The target is a DUF4314 domain-containing protein: MIDFTLVAKLKEQYPTGTRVQLIEMSDPYPVPPLTLGTIRLVDDIGQIHVRWDNGRTLPLNVVEDHFKTIK

The starting binder is an antibody Fv: VH: QVQLVQSGAEVKKPGASVKVSCKASGYTFTNYAIHWVRQAPGQGLEWMGYIKPSNGYTKYAQNFQDRVTMTRDTSISTAYMELSRLRSDDTAVYYCARSDSYLVYLRQFDYWGQGTTVTVSS VL: DIVMSQSPSSLSASVGDRVTITCKSSQSLYHELLEKNFLAWYQQKPGKSPKLLIYLASTRASGVPDRFSGSGSGTDFTLTISSLQPEDFATYYCQQYLKSFTFGQGTKLEIK

Structure prediction before any mutation:
């Protein structure tokens, strides 16, 4: 069941253009640690879509993946 | 109706391996992670790890890292847990359970399999 | 790893009693952004698999009676059964699911 209140909080915290740095990603083919990226959007199920500077677009899960905002 | 149906009981000798299956039905298999949890006789629940069926990603509890392998076959909606180099203290009931793998906040185990008894004795 | 400790380990109670079971984590389970505590409670009857009762510390799972409630935040959590029924005699487990997945050792609830 989607909690739209929680999704709205994520959209507010991570607006388009936010710069992030990856620490760790729960994926068998992850974006390399320390890669920088720019948030494109948070979708309606709470995934954070990122354009990574290395060309990848693998999204972030705010609970499973570890990252930090830059600036 | 969501169901997780596990393979039958196993009796093994020390040093052998066991592979337990967990067949999912009633939902989109690739939307939920499958966790494995064991319970030794008279003991509590011990988390072993999970697999994400969508991409095959696994994460194992530290105590099982070198002995456990979790796999899946999405064509038959089935997850597998294999435990190698069995010892008598691996005697337990082994459960599979699911958690949402897309919704960031719904990682609780909402449905469980019936359990598979594995007995390791010489 | 986050360690989960339950108390008491066991208790005896009568039908109709109000029962509380506590669970303490070694680290906060509160996610500041989502404003939720990543804690669940499970009920397990002998010979059966666990059944989810409460998730996100205080949300009842579908089909769980109103007499079950969860409360607490951070490191200290409580499961309350407001009026104990015969079918509530079971073992109860808390579980954190913020950083990996860890269960408490269980609380056995027996009929007096």
């Amino acid at each position: 069941m989607i909690d739209f209140t929680l999704v709205a909080k994520l959209k507010e915290q991570y607006p388009t253009g936010t710069r992030v740095q990856l620490i760790e990603m729960s994926d068998p083919y992850p974006v390399p640690p320390l890669t920088l990226g720019t948030i494109r959007l948070v979708d309606d199920i709470g995934q954070i879509h990122v354009r990574w500077d290395n060309g990848r677009t693998l999204p972030l899960n705010v609970v499973e993946d570890h990252f930090k905002t830059i600036k | 109706q969501v169901q997780l149906v596990q393979s039958g009981a196993e009796v093994k000798k020390p040093g052998a391996s066991v592979k337990v299956s967990c067949k999912a039905s009633g939902y989109t298999f690739t939307n939920y992670a499958i966790h494995w949890v064991r319970q030794a006789p008279g003991q509590g629940l011990e988390w072993m790890g999970y697999i994400k069926p969508s991409n095959g990603y696994t994460k194992y509890a530290q105590n099982f890292q070198d002995r456990v392998t979790m796999t899946r076959d999405t064509s038959i909606s089935t997850a597998y847990m294999e435990l190698s180099r069995l010892r008598s203290d691996d005697t337990a009931v082994y459960y599979c359970a699911r958690s949402d793998s897309y919704l960031v906040y719904l990682r609780q185990f909402d449905y469980w399999g019936q359990g598979t008894t594995v007995t390791v004795s010489s | 790893d986050i360690v989960m400790s339950q108390s008491p380990s066991s208790l005896s109670a009568s039908v109709g009693d109000r029962v509380t079971i506590t669970c303490k984590s070694s680290q906060s389970l509160y996610h500041e952004l989502l404003e939720k505590n990543f804690l669940a409670w499970y009920q397990q009857k002998p010979g059966k698999s666990p059944k989810l009762l409460i998730y996100l510390a205080s949300t009842r799972a579908s089909g769980v009676p109103d007499r079950f409630s969860g409360s607490g935040s951070g490191t200290d959590f409580t499961l309350t059964i407001s009026s104990l029924q015969p079918e509530d005699f079971a073992t109860y487990y808390c579980q954190q699911y913020l950083k990996s997945f860890t269960f408490g050792q269980g609380t056995k609830l027996e009929i007096k």

The site combines a helical face of the target, bearing L6, V7, K9, L10 and Q13, with the stretches S26 to P28, I45 to Q47 and N61 to E64. Binder residues are marked heavy or light and numbered sequentially along each chain; unmarked residues belong to the target.

All structures and binding outcomes here are computed predictions, not measurements. Each mutant is compared with the parent, the best design so far.

## Heavy L103V and R107H

In CDR-H3, heavy L103 rests against I2 and I45, and heavy R107 against V63. Are heavy L103V and R107H together likely to hurt the interaction?

Yes, predicted binding falls, so the parent stays. The mutant cannot be placed reliably on the target, and neither substitution can be blamed alone.

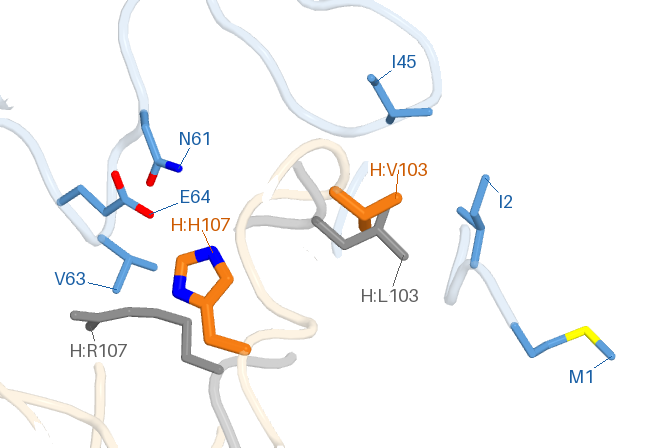
Heavy L103V and R107H near I2, I45 and V63, with old side chains gray, new ones orange and target residues blue. Here and below, any dashes link polar atoms that lie close in one sampled model; some don't hold up in repeat predictions, and the text doesn't count them.

## Heavy K52H

Heavy K52, in CDR-H2, forms a salt bridge with E64 and a hydrogen bond to the S26 backbone. Does heavy K52H improve complementarity?

No, modelled binding worsens sharply, with no dependable bound structure. Histidine is shorter and mostly uncharged, so it probably cannot replace lysine opposite E64.

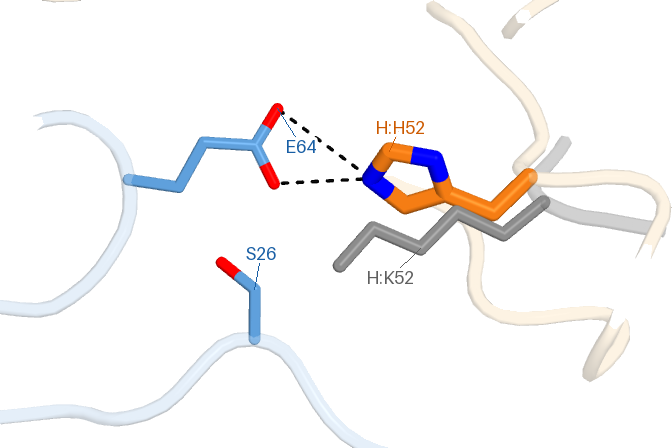
Heavy K52H beside S26 and E64.

## Heavy Y50F and light F38V

Heavy Y50 grazes S26 and E64, while light F38 leans on V63. Should heavy Y50F plus light F38V go into affinity maturation?

No, the pair is predicted to undermine binding badly, and its placement is uncertain. Losing the tyrosine hydroxyl, the ring against V63, or both could be responsible.

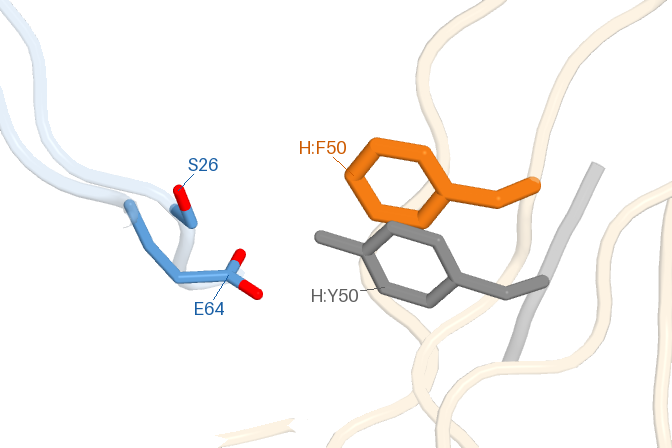
Heavy Y50F with S26 and E64.

## Heavy V104P and Y105W

Heavy V104 touches N61 and V62. Heavy Y105 meets I2, D3 and L6 and hydrogen-bonds to the D3 backbone. How would affinity compare with heavy V104P and Y105W in place?

It is predicted to be much higher, and this mutant becomes the parent. Proline adds V63 to its contacts, while tryptophan adds V7 and gives up the hydrogen bond. A stiffer loop and broader hydrophobic cover may both contribute.

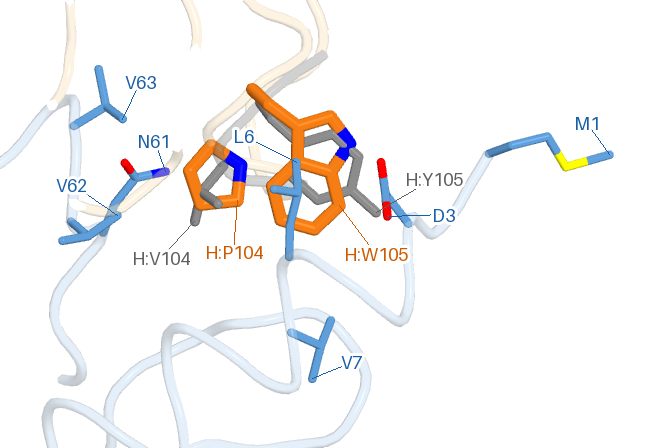
Heavy V104P and Y105W among D3, L6, V7 and N61 to V63.

## Light L33V

Light L33, in CDR-L1, lies against K9, L10, Q13 and Y14. How would light L33V change engagement?

It strengthens predicted engagement and is carried forward. Valine keeps all but K9, light H31 gains packing and a backbone hydrogen bond with V62, and heavy L103 reaches M1. The shorter side chain may let the loop settle closer.

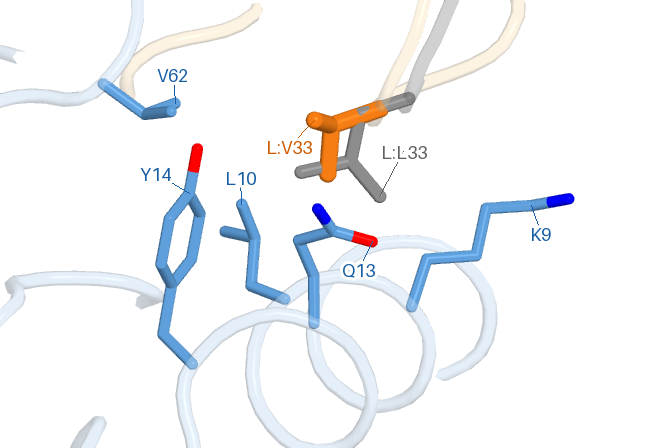
Light L33V with K9, L10, Q13 and Y14.

## Heavy W105Y

Heavy W105 covers I2, D3, L6 and V7. Is going back to tyrosine, with heavy W105Y, likely to hurt?

Yes, computed binding weakens, so tryptophan stays. Tyrosine regains the D3 backbone hydrogen bond but loses I2 and V7, suggesting that a broad hydrophobic ring is worth more here than that bond.

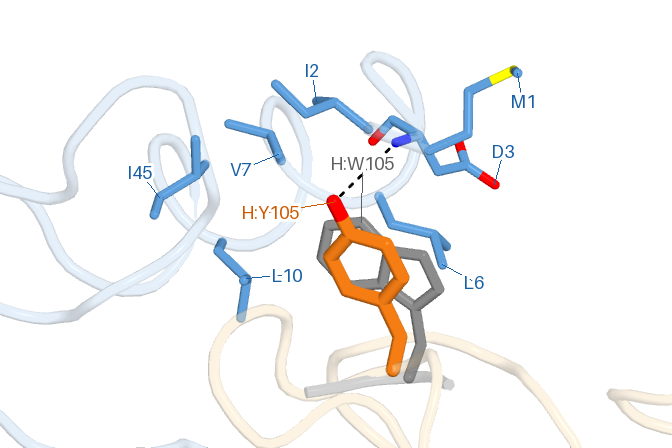
Heavy W105Y against I2, D3, L6 and V7.

## Light E35R

Light E35 makes a salt bridge with K9. Does light E35R make a better match for the helix?

No, predicted binding worsens. Arginine still touches K9, but it brings positive charges together, probably turning attraction into repulsion.

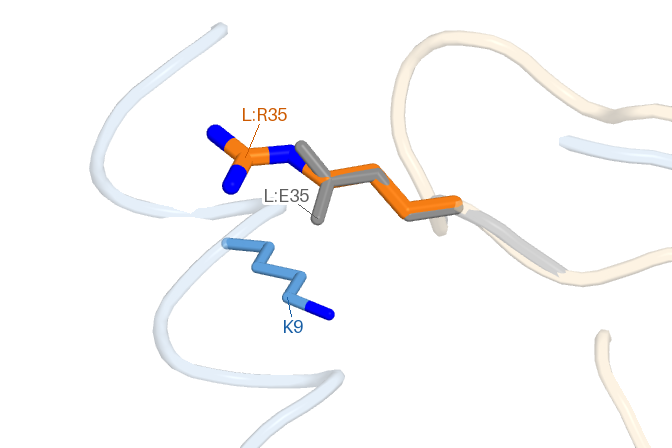
Light E35R next to K9.

## Heavy L103V

Heavy L103 now contacts M1, I2 and I45. Should heavy L103V, on its own, go into affinity maturation?

Yes, it is expected to boost binding, and it joins the parent. Valine touches only I2, while heavy P104 and W105 both reach G46, the tryptophan leaving I2 and D3. Less bulk may let the loop reseat. The earlier loss with this substitution could reflect heavy R107H or the different neighbors in the loop.

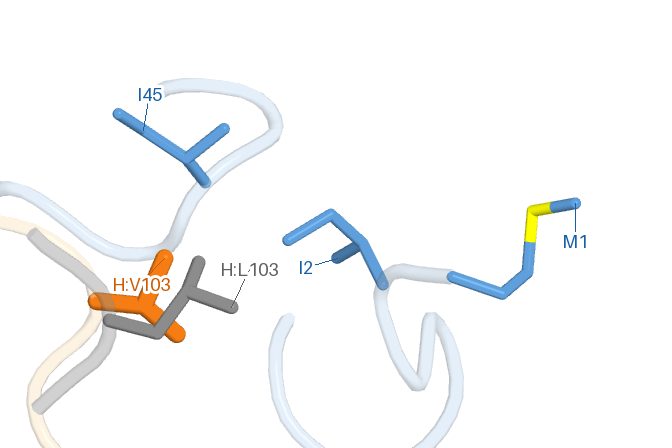
Heavy L103V near M1, I2 and I45.

## Heavy R107L

Heavy R107 sits against V63. Imagine a mutant differing only by heavy R107L: how would its affinity compare?

Predicted affinity is roughly unchanged, and the parent stays. Leucine touches E64 instead, and heavy K52 loses its hydrogen bond to S26. A positive charge seems unnecessary at heavy 107.

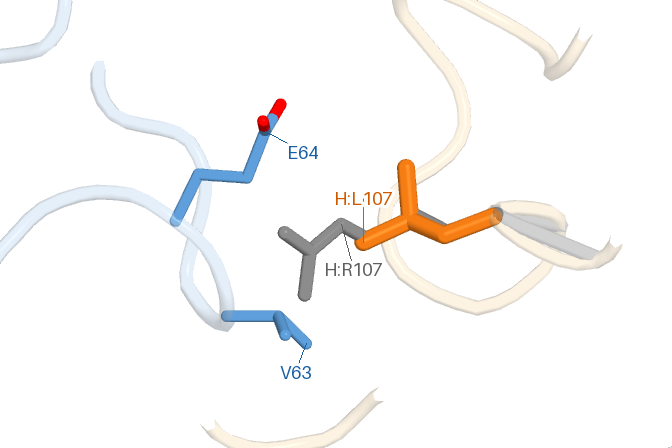
Heavy R107L beside V63 and E64.

## Light L34W

Light L34 nestles against L10 and V62. What would light L34W do to engagement?

It greatly weakens modelled engagement, leaving no trustworthy bound arrangement. Tryptophan is probably too large for the space between the target's helix and loop.

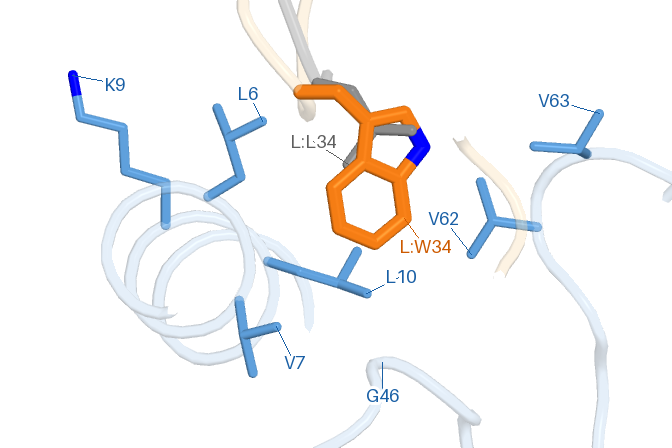
Light L34W among L6, L10 and V62.

## Heavy Y102S

Heavy Y102 rests on Q47. Is heavy Y102S likely to harm the interaction?

No, predicted binding stays about the same, and the parent is kept. Serine makes a backbone hydrogen bond to Q47 in place of the packing, so the ring appears dispensable.

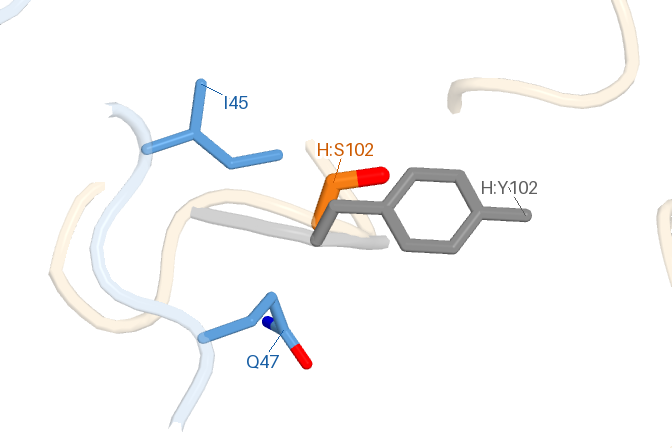
Heavy Y102S with I45 and Q47.

## Light F38Q

Light F38 lays its ring against V63. Does light F38Q improve the fit?

No, computed binding is far worse. Glutamine finds no lasting contact, and a new salt bridge from heavy R107 to E64 does not compensate. V63 seems to need a sizeable nonpolar partner, consistent with the earlier mutant containing light F38V.

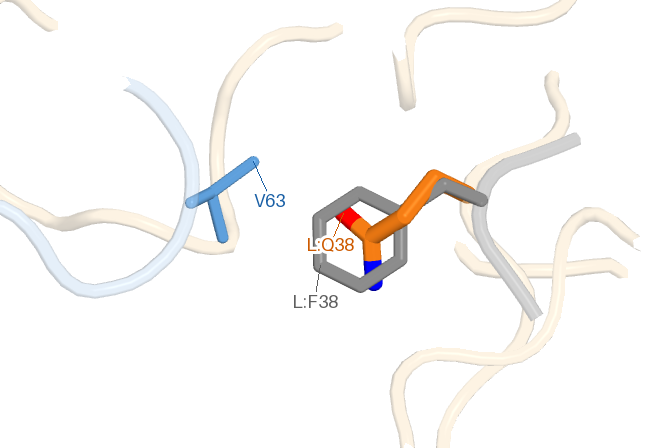
Light F38Q next to V63.

## Heavy P104H and light E35W

Heavy P104 fits against G46 and N61 to V63, and light E35 pairs with K9. Do heavy P104H and light E35W belong in affinity maturation?

No, together they are predicted to undermine binding severely. Histidine touches only Q47 and N61, and tryptophan meets K9 without a salt bridge. Either loss could explain the drop.

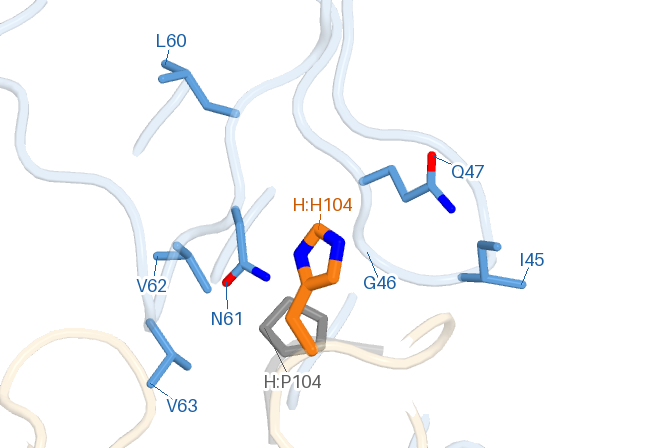
Heavy P104H among G46, Q47 and N61 to V63.

## Light K36V

Light K36 lies along L6. How would a mutant carrying light K36V compare in affinity?

Expected affinity is comparable, so lysine stays. Valine also touches L6, suggesting that this contact depends on hydrocarbon rather than charge.

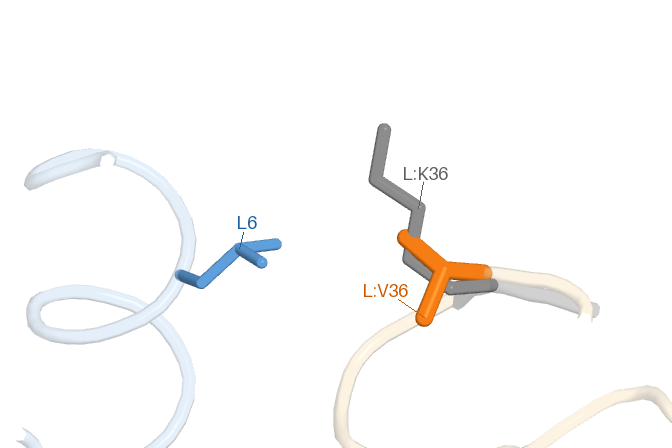
Light K36V beside L6.

## Light V33Q

Light V33 contacts Q13 and Y14. How would light V33Q alter engagement?

It weakens predicted engagement. Glutamine touches the same residues, so its contacts do not explain the loss. Since leucine also trails valine, a compact side chain may suit this spot.

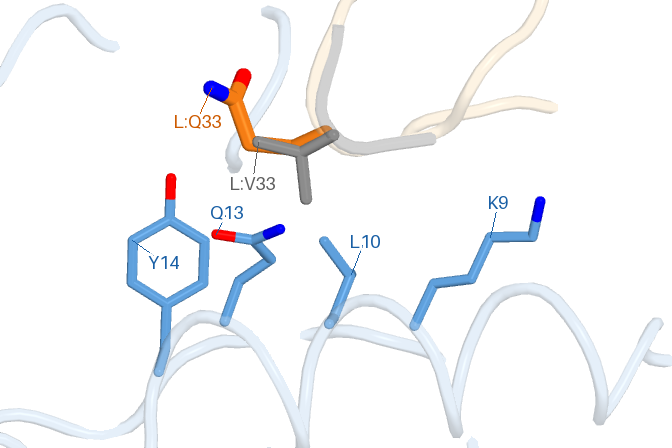
Light V33Q with Q13 and Y14.

## Heavy P104K

Heavy P104 meets G46, N61, V62 and V63. Is heavy P104K likely to hurt?

Yes, modelled binding drops. Lysine gains Q47 and a hydrogen bond between its backbone and that of I45, but abandons V62 and V63. Proline's compact ring probably suits those nonpolar residues better.

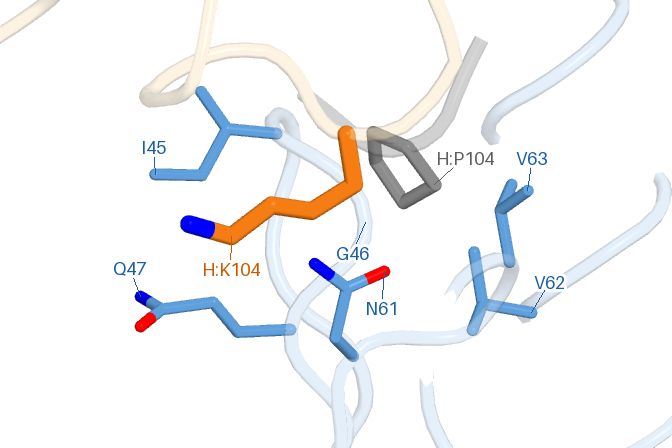
Heavy P104K near I45 to Q47 and N61 to V63.

## Heavy Y102L

The ring of heavy Y102 contacts Q47. Does heavy Y102L improve complementarity?

No, predicted binding is essentially unchanged, and tyrosine stays. Leucine only brushes I45 and Q47, again suggesting that this side chain contributes little.

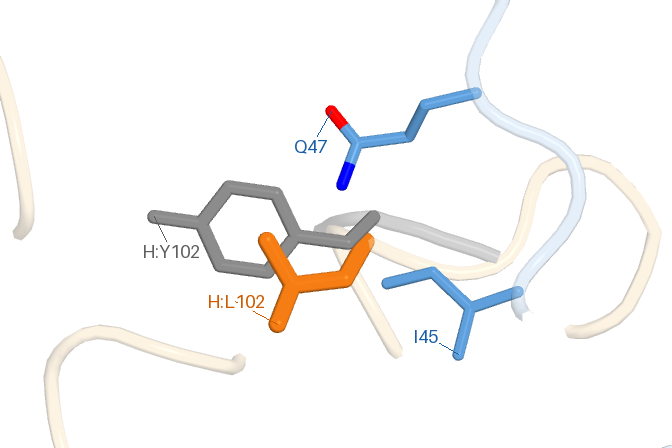
Heavy Y102L beside I45 and Q47.

## Light L34V

Light L34 spans L10 and V62. Should light L34V go into affinity maturation?

No, it is predicted to weaken binding greatly. Valine touches L6 instead, and although heavy W105 picks up L10 and light V33 picks up V62, the loss stands. With tryptophan also disfavored, leucine seems to be the size that fits.

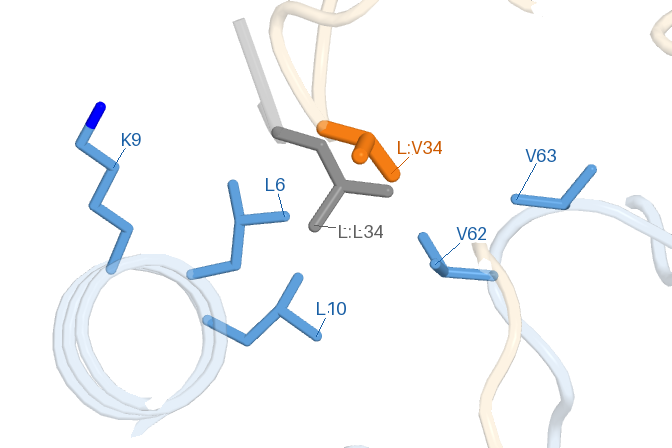
Light L34V among L6, L10 and V62.

## The resulting design

The best design carries heavy L103V, V104P and Y105W with light L33V, and is predicted to bind far better than the start, with a confidently modelled interface: VH: QVQLVQSGAEVKKPGASVKVSCKASGYTFTNYAIHWVRQAPGQGLEWMGYIKPSNGYTKYAQNFQDRVTMTRDTSISTAYMELSRLRSDDTAVYYCARSDSYVPWLRQFDYWGQGTTVTVSS VL: DIVMSQSPSSLSASVGDRVTITCKSSQSLYHEVLEKNFLAWYQQKPGKSPKLLIYLASTRASGVPDRFSGSGSGTDFTLTISSLQPEDFATYYCQQYLKSFTFGQGTKLEIK

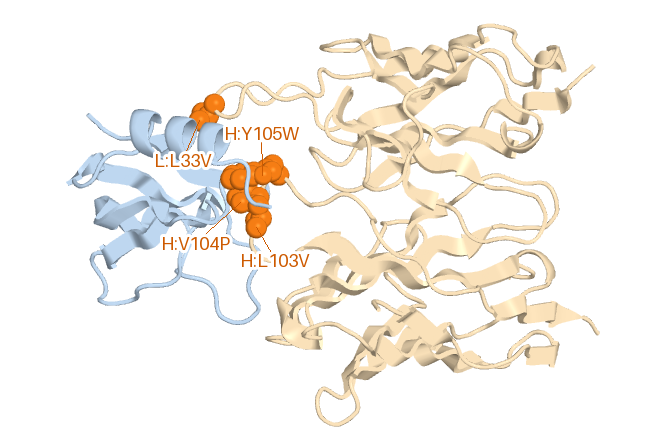
The final complex, with the target pale blue, the binder pale orange and side chains that differ from the start as orange spheres.

## What this target wants

The predictions favor closely fitted nonpolar side chains across the target's helix and the V62 and V63 patch: proline at heavy 104, tryptophan at heavy 105, leucine at light 34 and phenylalanine at light 38. Next to them, at heavy 103 and light 33, valine is favored over leucine, perhaps because it lets the neighbors settle.

They also favor opposite charges, with heavy K52 facing E64 and light E35 facing K9. The hydrogen bond from heavy K52 to S26 seems less important, since some mutants lose it at no predicted cost. Heavy 102, heavy 107 and light 36 tolerate the single substitutions tried.

The changes to avoid, by these predictions, are resizing light 34, putting long polar side chains at light 33, light 38 or heavy 104, replacing heavy K52 with histidine, and placing a positive charge opposite K9.